Mutations of a minibinder against UPF0102 protein BRD37_03100

The target was UPF0102 protein BRD37_03100, from the Bacteroidota/Chlorobiota group.

Target sequence: MSEANERPPNERAQASGRTPKTGERGEDVAAAYLEENGWRVLDRNYRFERAELDLVCFEPAEHSEEGGVIVIVEVKARTGLGFGRPEEAVTPEKQRHVTRAATAYLHERRLENARIRFDVVSVLLGDERAPQVEHFRDAFEATG

Starting binder: RSRRFRSGEKEVEEMIEIFRHLYYGSPNMSKEELFEMLESWRDRFSDSEFEEIKSAIEELPEQ

Computed backbone of the complex, before any changes:
């Protein structure tokens, strides 16, 4: 192993080369994955009341006259193999708070007339493997 | 310095493409609405980048 650690002492994250927290690394991986698939990341970590929107994205239609969709993406990052399935974790209470935050976001960005969808992206981070990404489209419907 | 990714050419091109999709995807969308949207992202762009996006909106055909 290279001794990559001439680094600042406040980070002893041992998975060498993976210094940001698991959630931050997962969001970076998810964003890169979505961008490779033609999506654009408009905002990250938008906060409103009791919710945070991890990624706010635009999924363009193939042709511009068909427009596109604003997609709120919940990112679930993990580092181990024994964890449960990430797509299971969006409770009805969380769905309501995320929906309110999405509504506030659309108002702030003047996107009130946009189509909206809620997706989950699961990221399995490994020490020596490339990250594994699963994308669950339409994970829940707006509530309220 | 290292902030240019937020204000790079790719980010400008991406925003322009988003605005094209929003504009053509909705026959009732006006350029004024697009300018208001762009203003909500004002702090993301340098003055020259903002004017570039604004010019791209101005060049869209009327609907």
């Amino acid at each position: 192993m290279s001794e990559a650690n001439e680094r600042p002492p406040n980070e002893r994250a041992q998975a060498s080369g993976r210094t940001p927290k698991t959630g931050e690394r997962g969001e970076d991986v998810a964003a890169a994955y979505l961008e490779e698939n033609g999506w654009r990341v408009l905002d990250r970590n938008y906060r409103f009341e009791r919710a945070e929107l991890d990624l706010v994205c635009f999924e363009p239609a193939e042709h511009s006259e068909e427009g596109g969709v604003i997609v709120i993406v919940e990112v679930k990052a993990r580092t181990g193999l024994g964890f449960g399935r990430p797509e299971e974790a969006v409770t009805p209470e969380k769905q309501r708070h995320v929906t309110r935050a999405a509504t506030a976001y659309l108002h702030e960005r003047r996107l009130e007339n946009a189509r909206i969808r809620f997706d989950v992206v699961s990221v399995l981070l490994g020490d020596e493997r490339a990250p594994q990404v699963e994308h669950f489209r339409d994970a829940f419907e707006a509530t309220g | 310095r290292s902030r240019r990714f937020r204000s790079g050419e790719k980010e400008v091109e991406e925003m322009i493409e988003i605005f094209r999709h929003l504009y053509y995807g909705s026959p009732n969308m006006s350029k004024e609405e697009l300018f208001e949207m762009l203003e909500s992202w004002r702090d993301r762009f340098s003055d020259s980048e903002f004017e570039e996006i604004k010019s791209a909106i101005e060049e869209l055909p009327e609907q």

All structures and changes in binding were computed predictions, not laboratory measurements.

The first variant was H21F/W41F. Binder H21 lay against target F58, P60, S64 and G67 and hydrogen-bonded to the A61 backbone, while W41 touched target L42 and R109. The pair enhanced predicted affinity and became the template, the design on which further mutations were made. F21 kept the packing without the hydrogen bond, F41 touched only R109, and binder E14 lost its salt bridge to target R40. Phenylalanine may have suited the nonpolar F58/P60 patch, but neither mutation was tested alone.

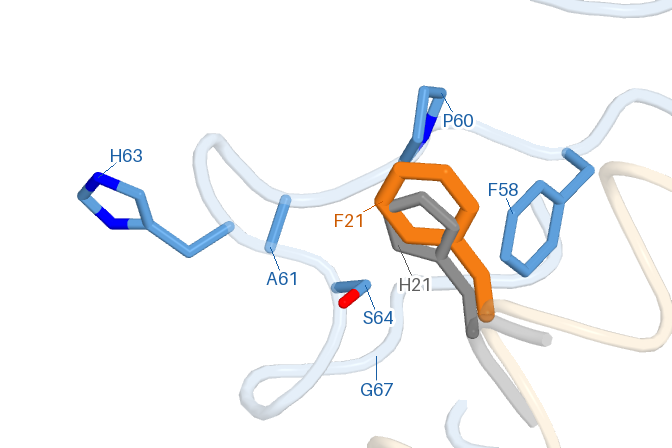
H21F beside target F58, P60 and S64, with the old side chain gray, the new one orange and target residues blue. In every panel, a dashed line is a polar contact in that particular model; the text counts only contacts that most of the models share.

E33P/S40P/R44L altered the second helix. E33 had no steady contact, S40 held target R109 through packing and a backbone hydrogen bond, and R44 bonded to target D43 and the L42 backbone. Predicted binding worsened greatly. No reliable pose emerged, plausibly because the prolines disrupted the helix.

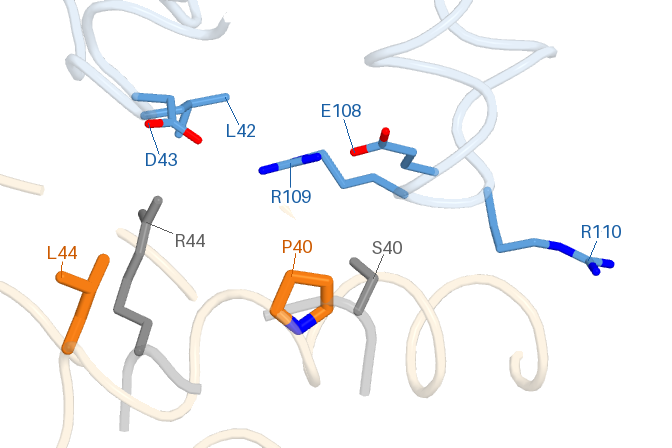
R44L and S40P near target L42, D43 and R109.

E14W/F21T replaced a glutamate resting on target R40 and the ring covering target F58 and P60. In silico, it looked like a large downgrade. The binder could not be placed with confidence. Threonine may have been too small for the patch, though the bulky tryptophan could also have interfered.

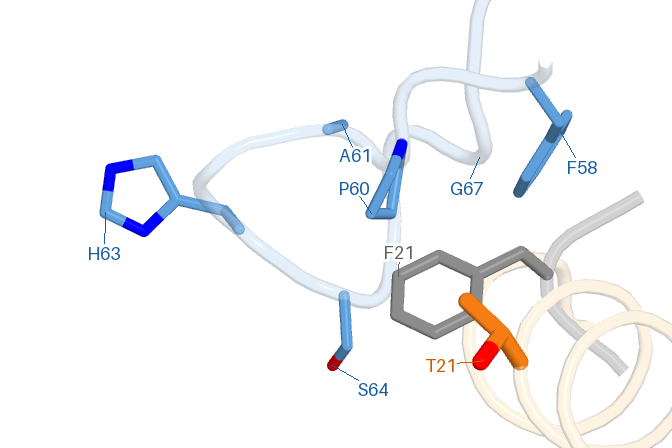
F21T near target F58, P60 and S64.

In I18V/M37I, I18 had touched target R40, L42 and F58, and M37 had touched target R110 and L111. The expected effect was stronger binding, and both mutations entered the template. V18 kept R40 and F58, I37 kept both partners, and binder L22 gained contact with target L111. The shorter side chains may have let the helices settle more snugly.

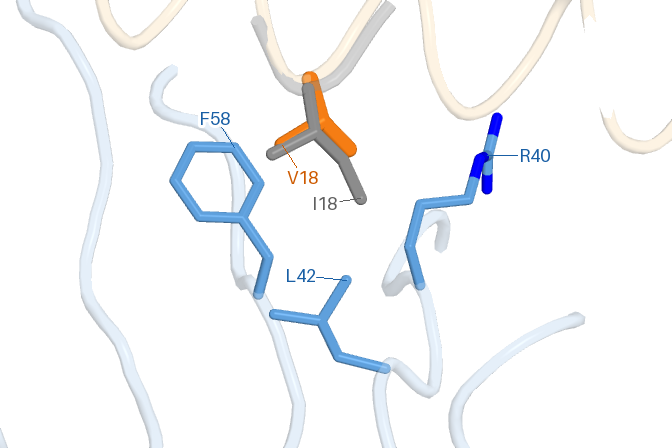
I18V beside target R40, L42 and F58.

E17K/S40N/R44Y changed E17, which had no steady partner, along with the residues bonded to target R109, L42 and D43. Under this variant, the modelled interaction was strongly disfavoured. No dependable pose remained to explain why, although tyrosine may have been unable to reproduce the polar bonds of R44.

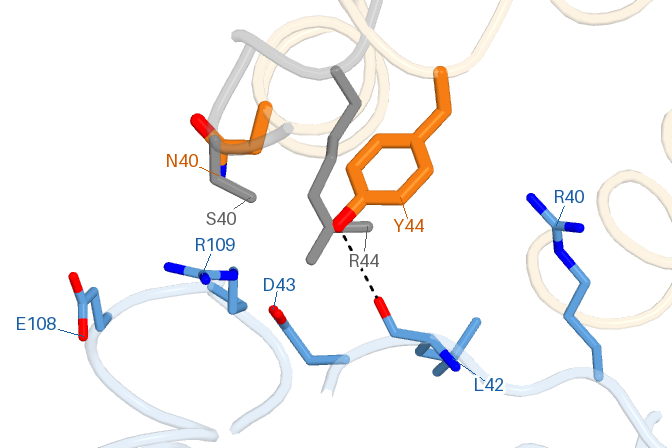
R44Y and S40N near target L42, D43 and R109.

F5Y/S26N changed a first-helix residue and a loop residue, neither in steady contact with the target. The substitutions were about neutral for predicted affinity and were not kept. The pose shifted, but both positions stayed out of steady contact, which probably explained the indifference.

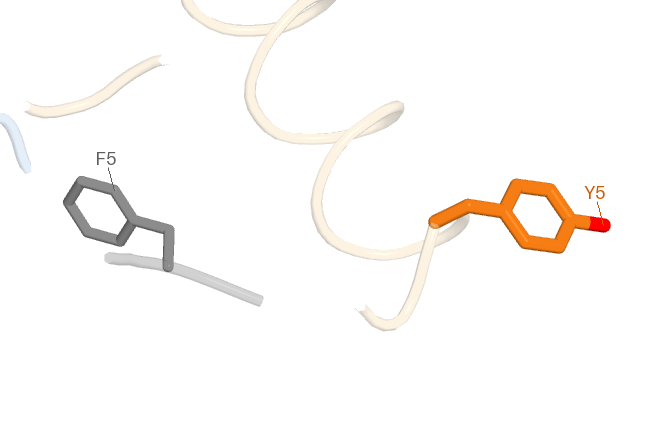
F5Y, with the old binder laid onto the new pose and no target residue close enough to draw.

In M15F/E17Q/R44V, M15 had grazed target L42, E17 had been free, and R44 had bonded to target L42 and D43. The combination worsened predicted binding. In a different pose, F15 met target L42 and F58, Q17 met target E65 and G67, and V44 lay against target L42 and R40, bonding to the latter through its backbone. These contacts apparently did not make up for the original arrangement.

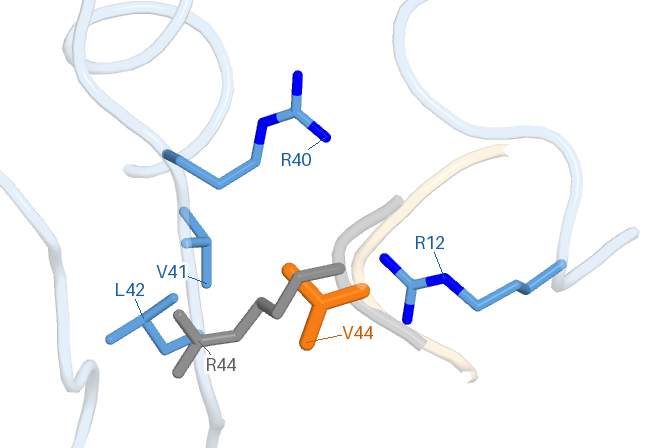
R44V near target R40 and L42, with the old binder laid onto the new pose.

E17H/F21L changed the free glutamate and the ring that touched target F58, P60, H63, S64 and G67. Computationally, it looked like a major downgrade. H17 found no partner and L21 lost H63. As the pose shifted, binder L22 reached target F58, but binder Y24 and G25 let go of target S64. A flat ring at position 21 may have helped seat the helix end.

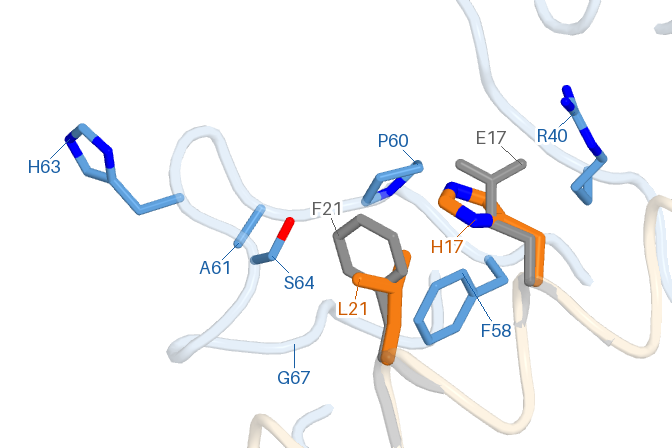
F21L and E17H near target R40, F58, P60 and S64.

Y24H/E36T replaced a tyrosine lying on target S64 and a glutamate salt-bridged to target R110. Binding was expected to be neither much stronger nor much weaker, so the template stood. H24 and T36 still touched the same partners, while binder L22 lost target L111. The salt bridge therefore seemed dispensable.

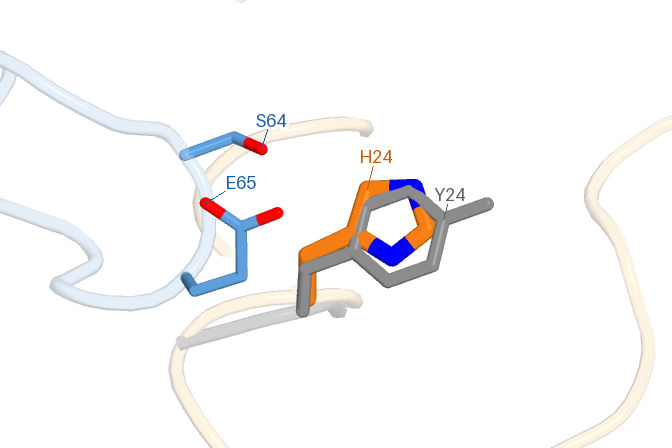
Y24H beside target S64 and E65.

F21Y/Y24V changed the ring on the target's F58/P60 patch and the tyrosine on target S64. The predicted interaction was essentially unaffected, and neither was kept. In a shifted pose, Y21 retained all its partners but H63, V24 touched target S64 and E65, and binder L22 gained target F58. Binder G25 lost its backbone bond to S64, a loss that seemed tolerable with an aromatic ring still at position 21.

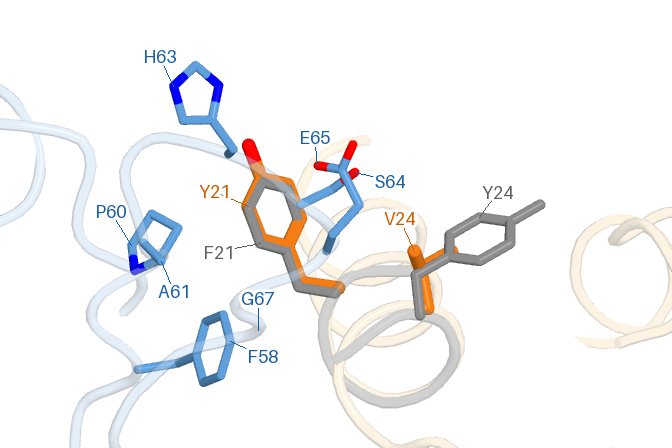
F21Y and Y24V near target F58, P60, S64 and E65.

F21S/F41E replaced the ring on target F58 and P60 and the ring on target L42 and R109. The substitutions sharply reduced predicted affinity. No credible pose was found, probably because small or charged side chains could not supply the nonpolar packing of the rings.

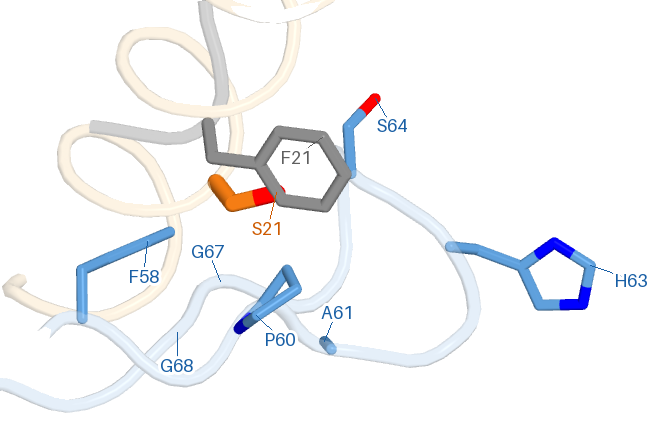
F21S near target F58, P60 and G67.

In V18A/G25A/F41M, V18 had touched target R40 and F58, G25 had shared a backbone hydrogen bond with target S64, and F41 had touched target L42 and R109. Modelled binding became far worse, with no settled placement. Thinner packing at 18 and 41 or crowding at 25 could each have contributed.

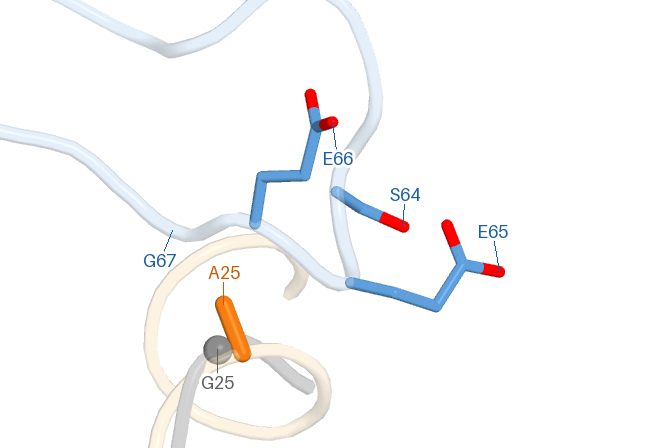
G25A near target S64 and G67, with the variant laid onto the template's pose.

E14K/E17I/F41Q changed the glutamate on target R40, the free E17, and the ring on target L42 and R109. In silico, it looked like a severe downgrade, and the pose was uncertain. Lysine may have repelled R40, and glutamine may have been too polar to replace the ring.

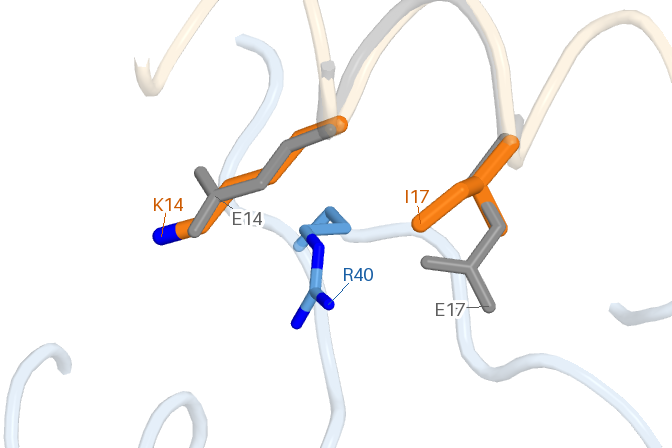
E14K and E17I near target R40, with the variant laid onto the template's pose.

E14Q/G25K altered the contact with target R40 and the glycine bonded to target S64. The expected effect was much weaker binding. K25 touched target G67 but lost the backbone bond, and binder L22 lost target L111. Q14 kept R40 and bonded to target E35, while binder S40 and D43 gained bonds to target R109. These polar gains apparently could not offset the disturbance around position 25.

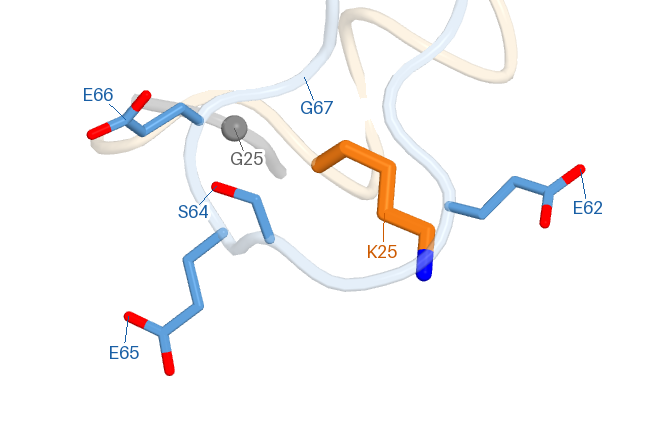
G25K beside target S64, E65, E66 and G67.

In R20I/S40K, R20 had only brushed target S64, and S40 had held target R109. Under this variant, the computed interaction was heavily disfavoured. I20 still brushed S64, and K40 kept R109 and added target R110, while the pose shifted and binder L22 lost target L111. The contacts explained little, though a lysine beside two arginines suggested repulsion.

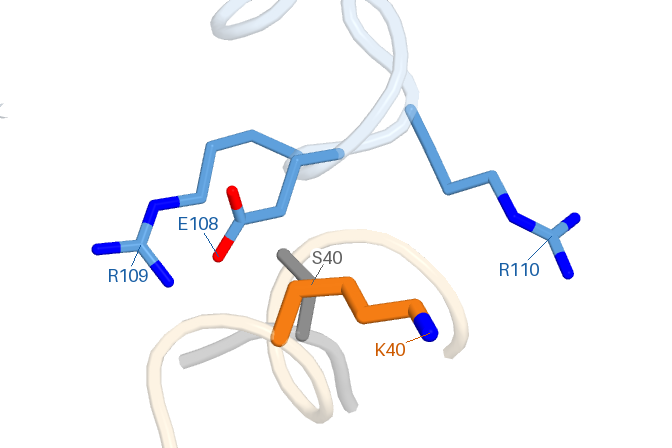
S40K beside target E108, R109 and R110.

Y24T/G25T changed two neighbours that both engaged target S64. The substitutions greatly reduced predicted affinity and left no trustworthy pose. Adjacent beta-branched residues may have strained the helix end, or a side chain at 25 may have blocked the close backbone approach.

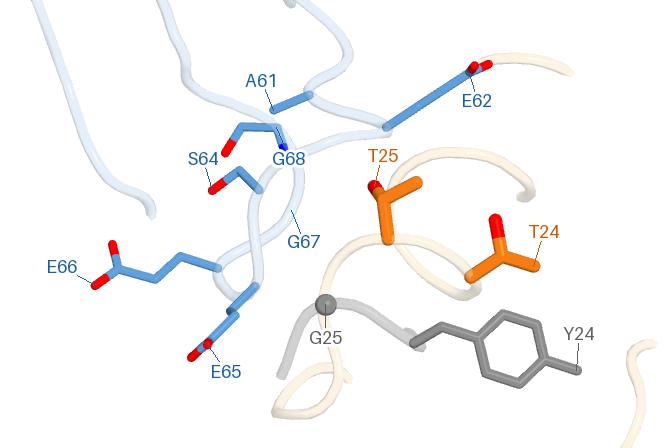
G25T and Y24T near target S64, E65 and G67.

E14Q/Y24F removed the charge beside target R40 and the hydroxyl from the ring on target S64. It left predicted binding about the same, and the template stayed. Both contacts persisted, although binder L22 lost target L111. Neither the charge nor the hydroxyl seemed essential, which pointed to G25K as the likely cause of the E14Q/G25K decline.

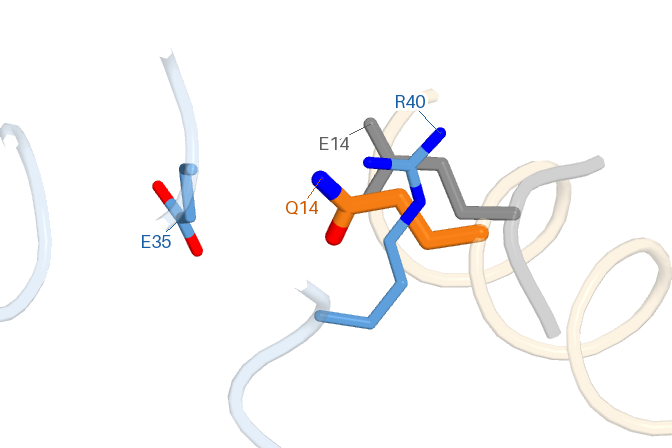
E14Q beside target E35 and R40.

F5Y/S26N/R44Q revisited the two noncontacting positions and replaced R44, which bonded to target L42 and D43 but sat near the like charge of target R109. In silico, it looked like an upgrade, and all three mutations entered the template. Q44 hydrogen-bonded to D43 and the L42 backbone, binder M15 settled against L42, and Y5 and N26 remained free. Since F5Y/S26N had been neutral on the same template, R44Q appeared responsible, probably by keeping the polar bonds while removing the repulsion.

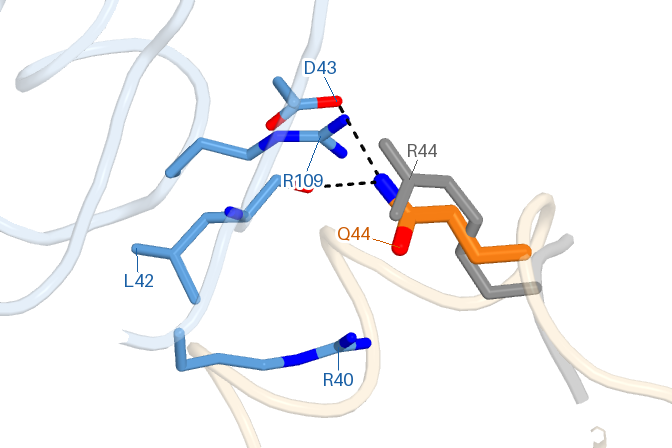
R44Q beside target L42, D43 and R109.

In L22F/Y24L/G25Y, L22 had touched target L111, and Y24 and G25 had engaged target S64. The predicted effect was far weaker binding. In a shifted pose, F22 reached target F58, I70 and L111, but L24 only skimmed target S64 and E65. Y25 traded the backbone bond for contact with target G67, and binder F21 lost target H63. Bulk at position 25 was again a plausible cause.

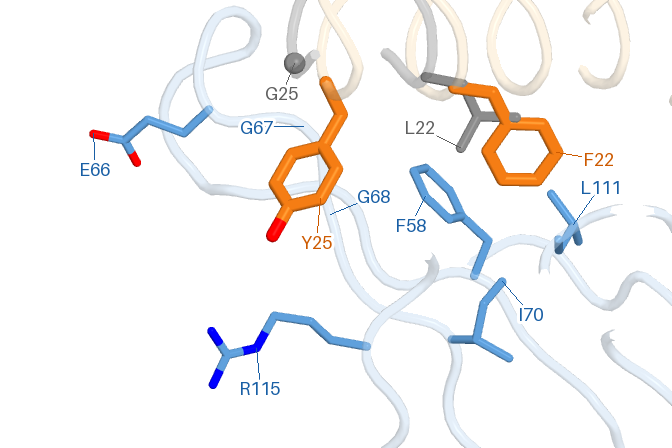
G25Y and L22F near target F58, G67, I70 and L111.

The best design carried F5Y/I18V/H21F/S26N/M37I/W41F/R44Q. It was predicted to bind far better than the start, with a confidently modelled interface.

Final binder: RSRRYRSGEKEVEEMIEVFRFLYYGNPNMSKEELFEILESFRDQFSDSEFEEIKSAIEELPEQ

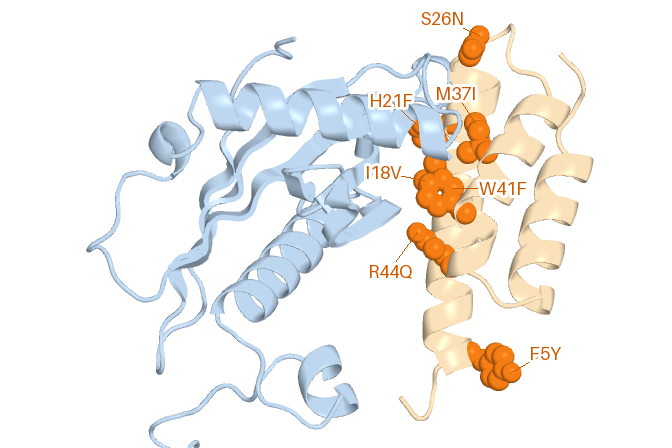
The final complex, with the target pale blue, the binder pale orange and side chains that differ from the start as orange spheres.

On the binder's first helix, the predictions favoured phenylalanine or tyrosine at 21 over target F58 and P60, supported by nonpolar M15, V18 and L22 against target L42, F58 and L111. They also favoured glycine at 25 beside target S64. Every variant replacing it fared far worse, though each carried other mutations. On the second helix, they favoured isoleucine at 37 against target R110 and L111, a small serine at 40 beside target R109, phenylalanine at 41 against target L42 and R109, and a neutral, hydrogen-bonding glutamine at 44 for target L42 and D43. Binder positions 5, 14, 24, 26 and 36 tolerated some change. The predictions argued against nonaromatic residues at 21 or 41, prolines in the second helix, and positive charge facing the target's R40, R109 and R110.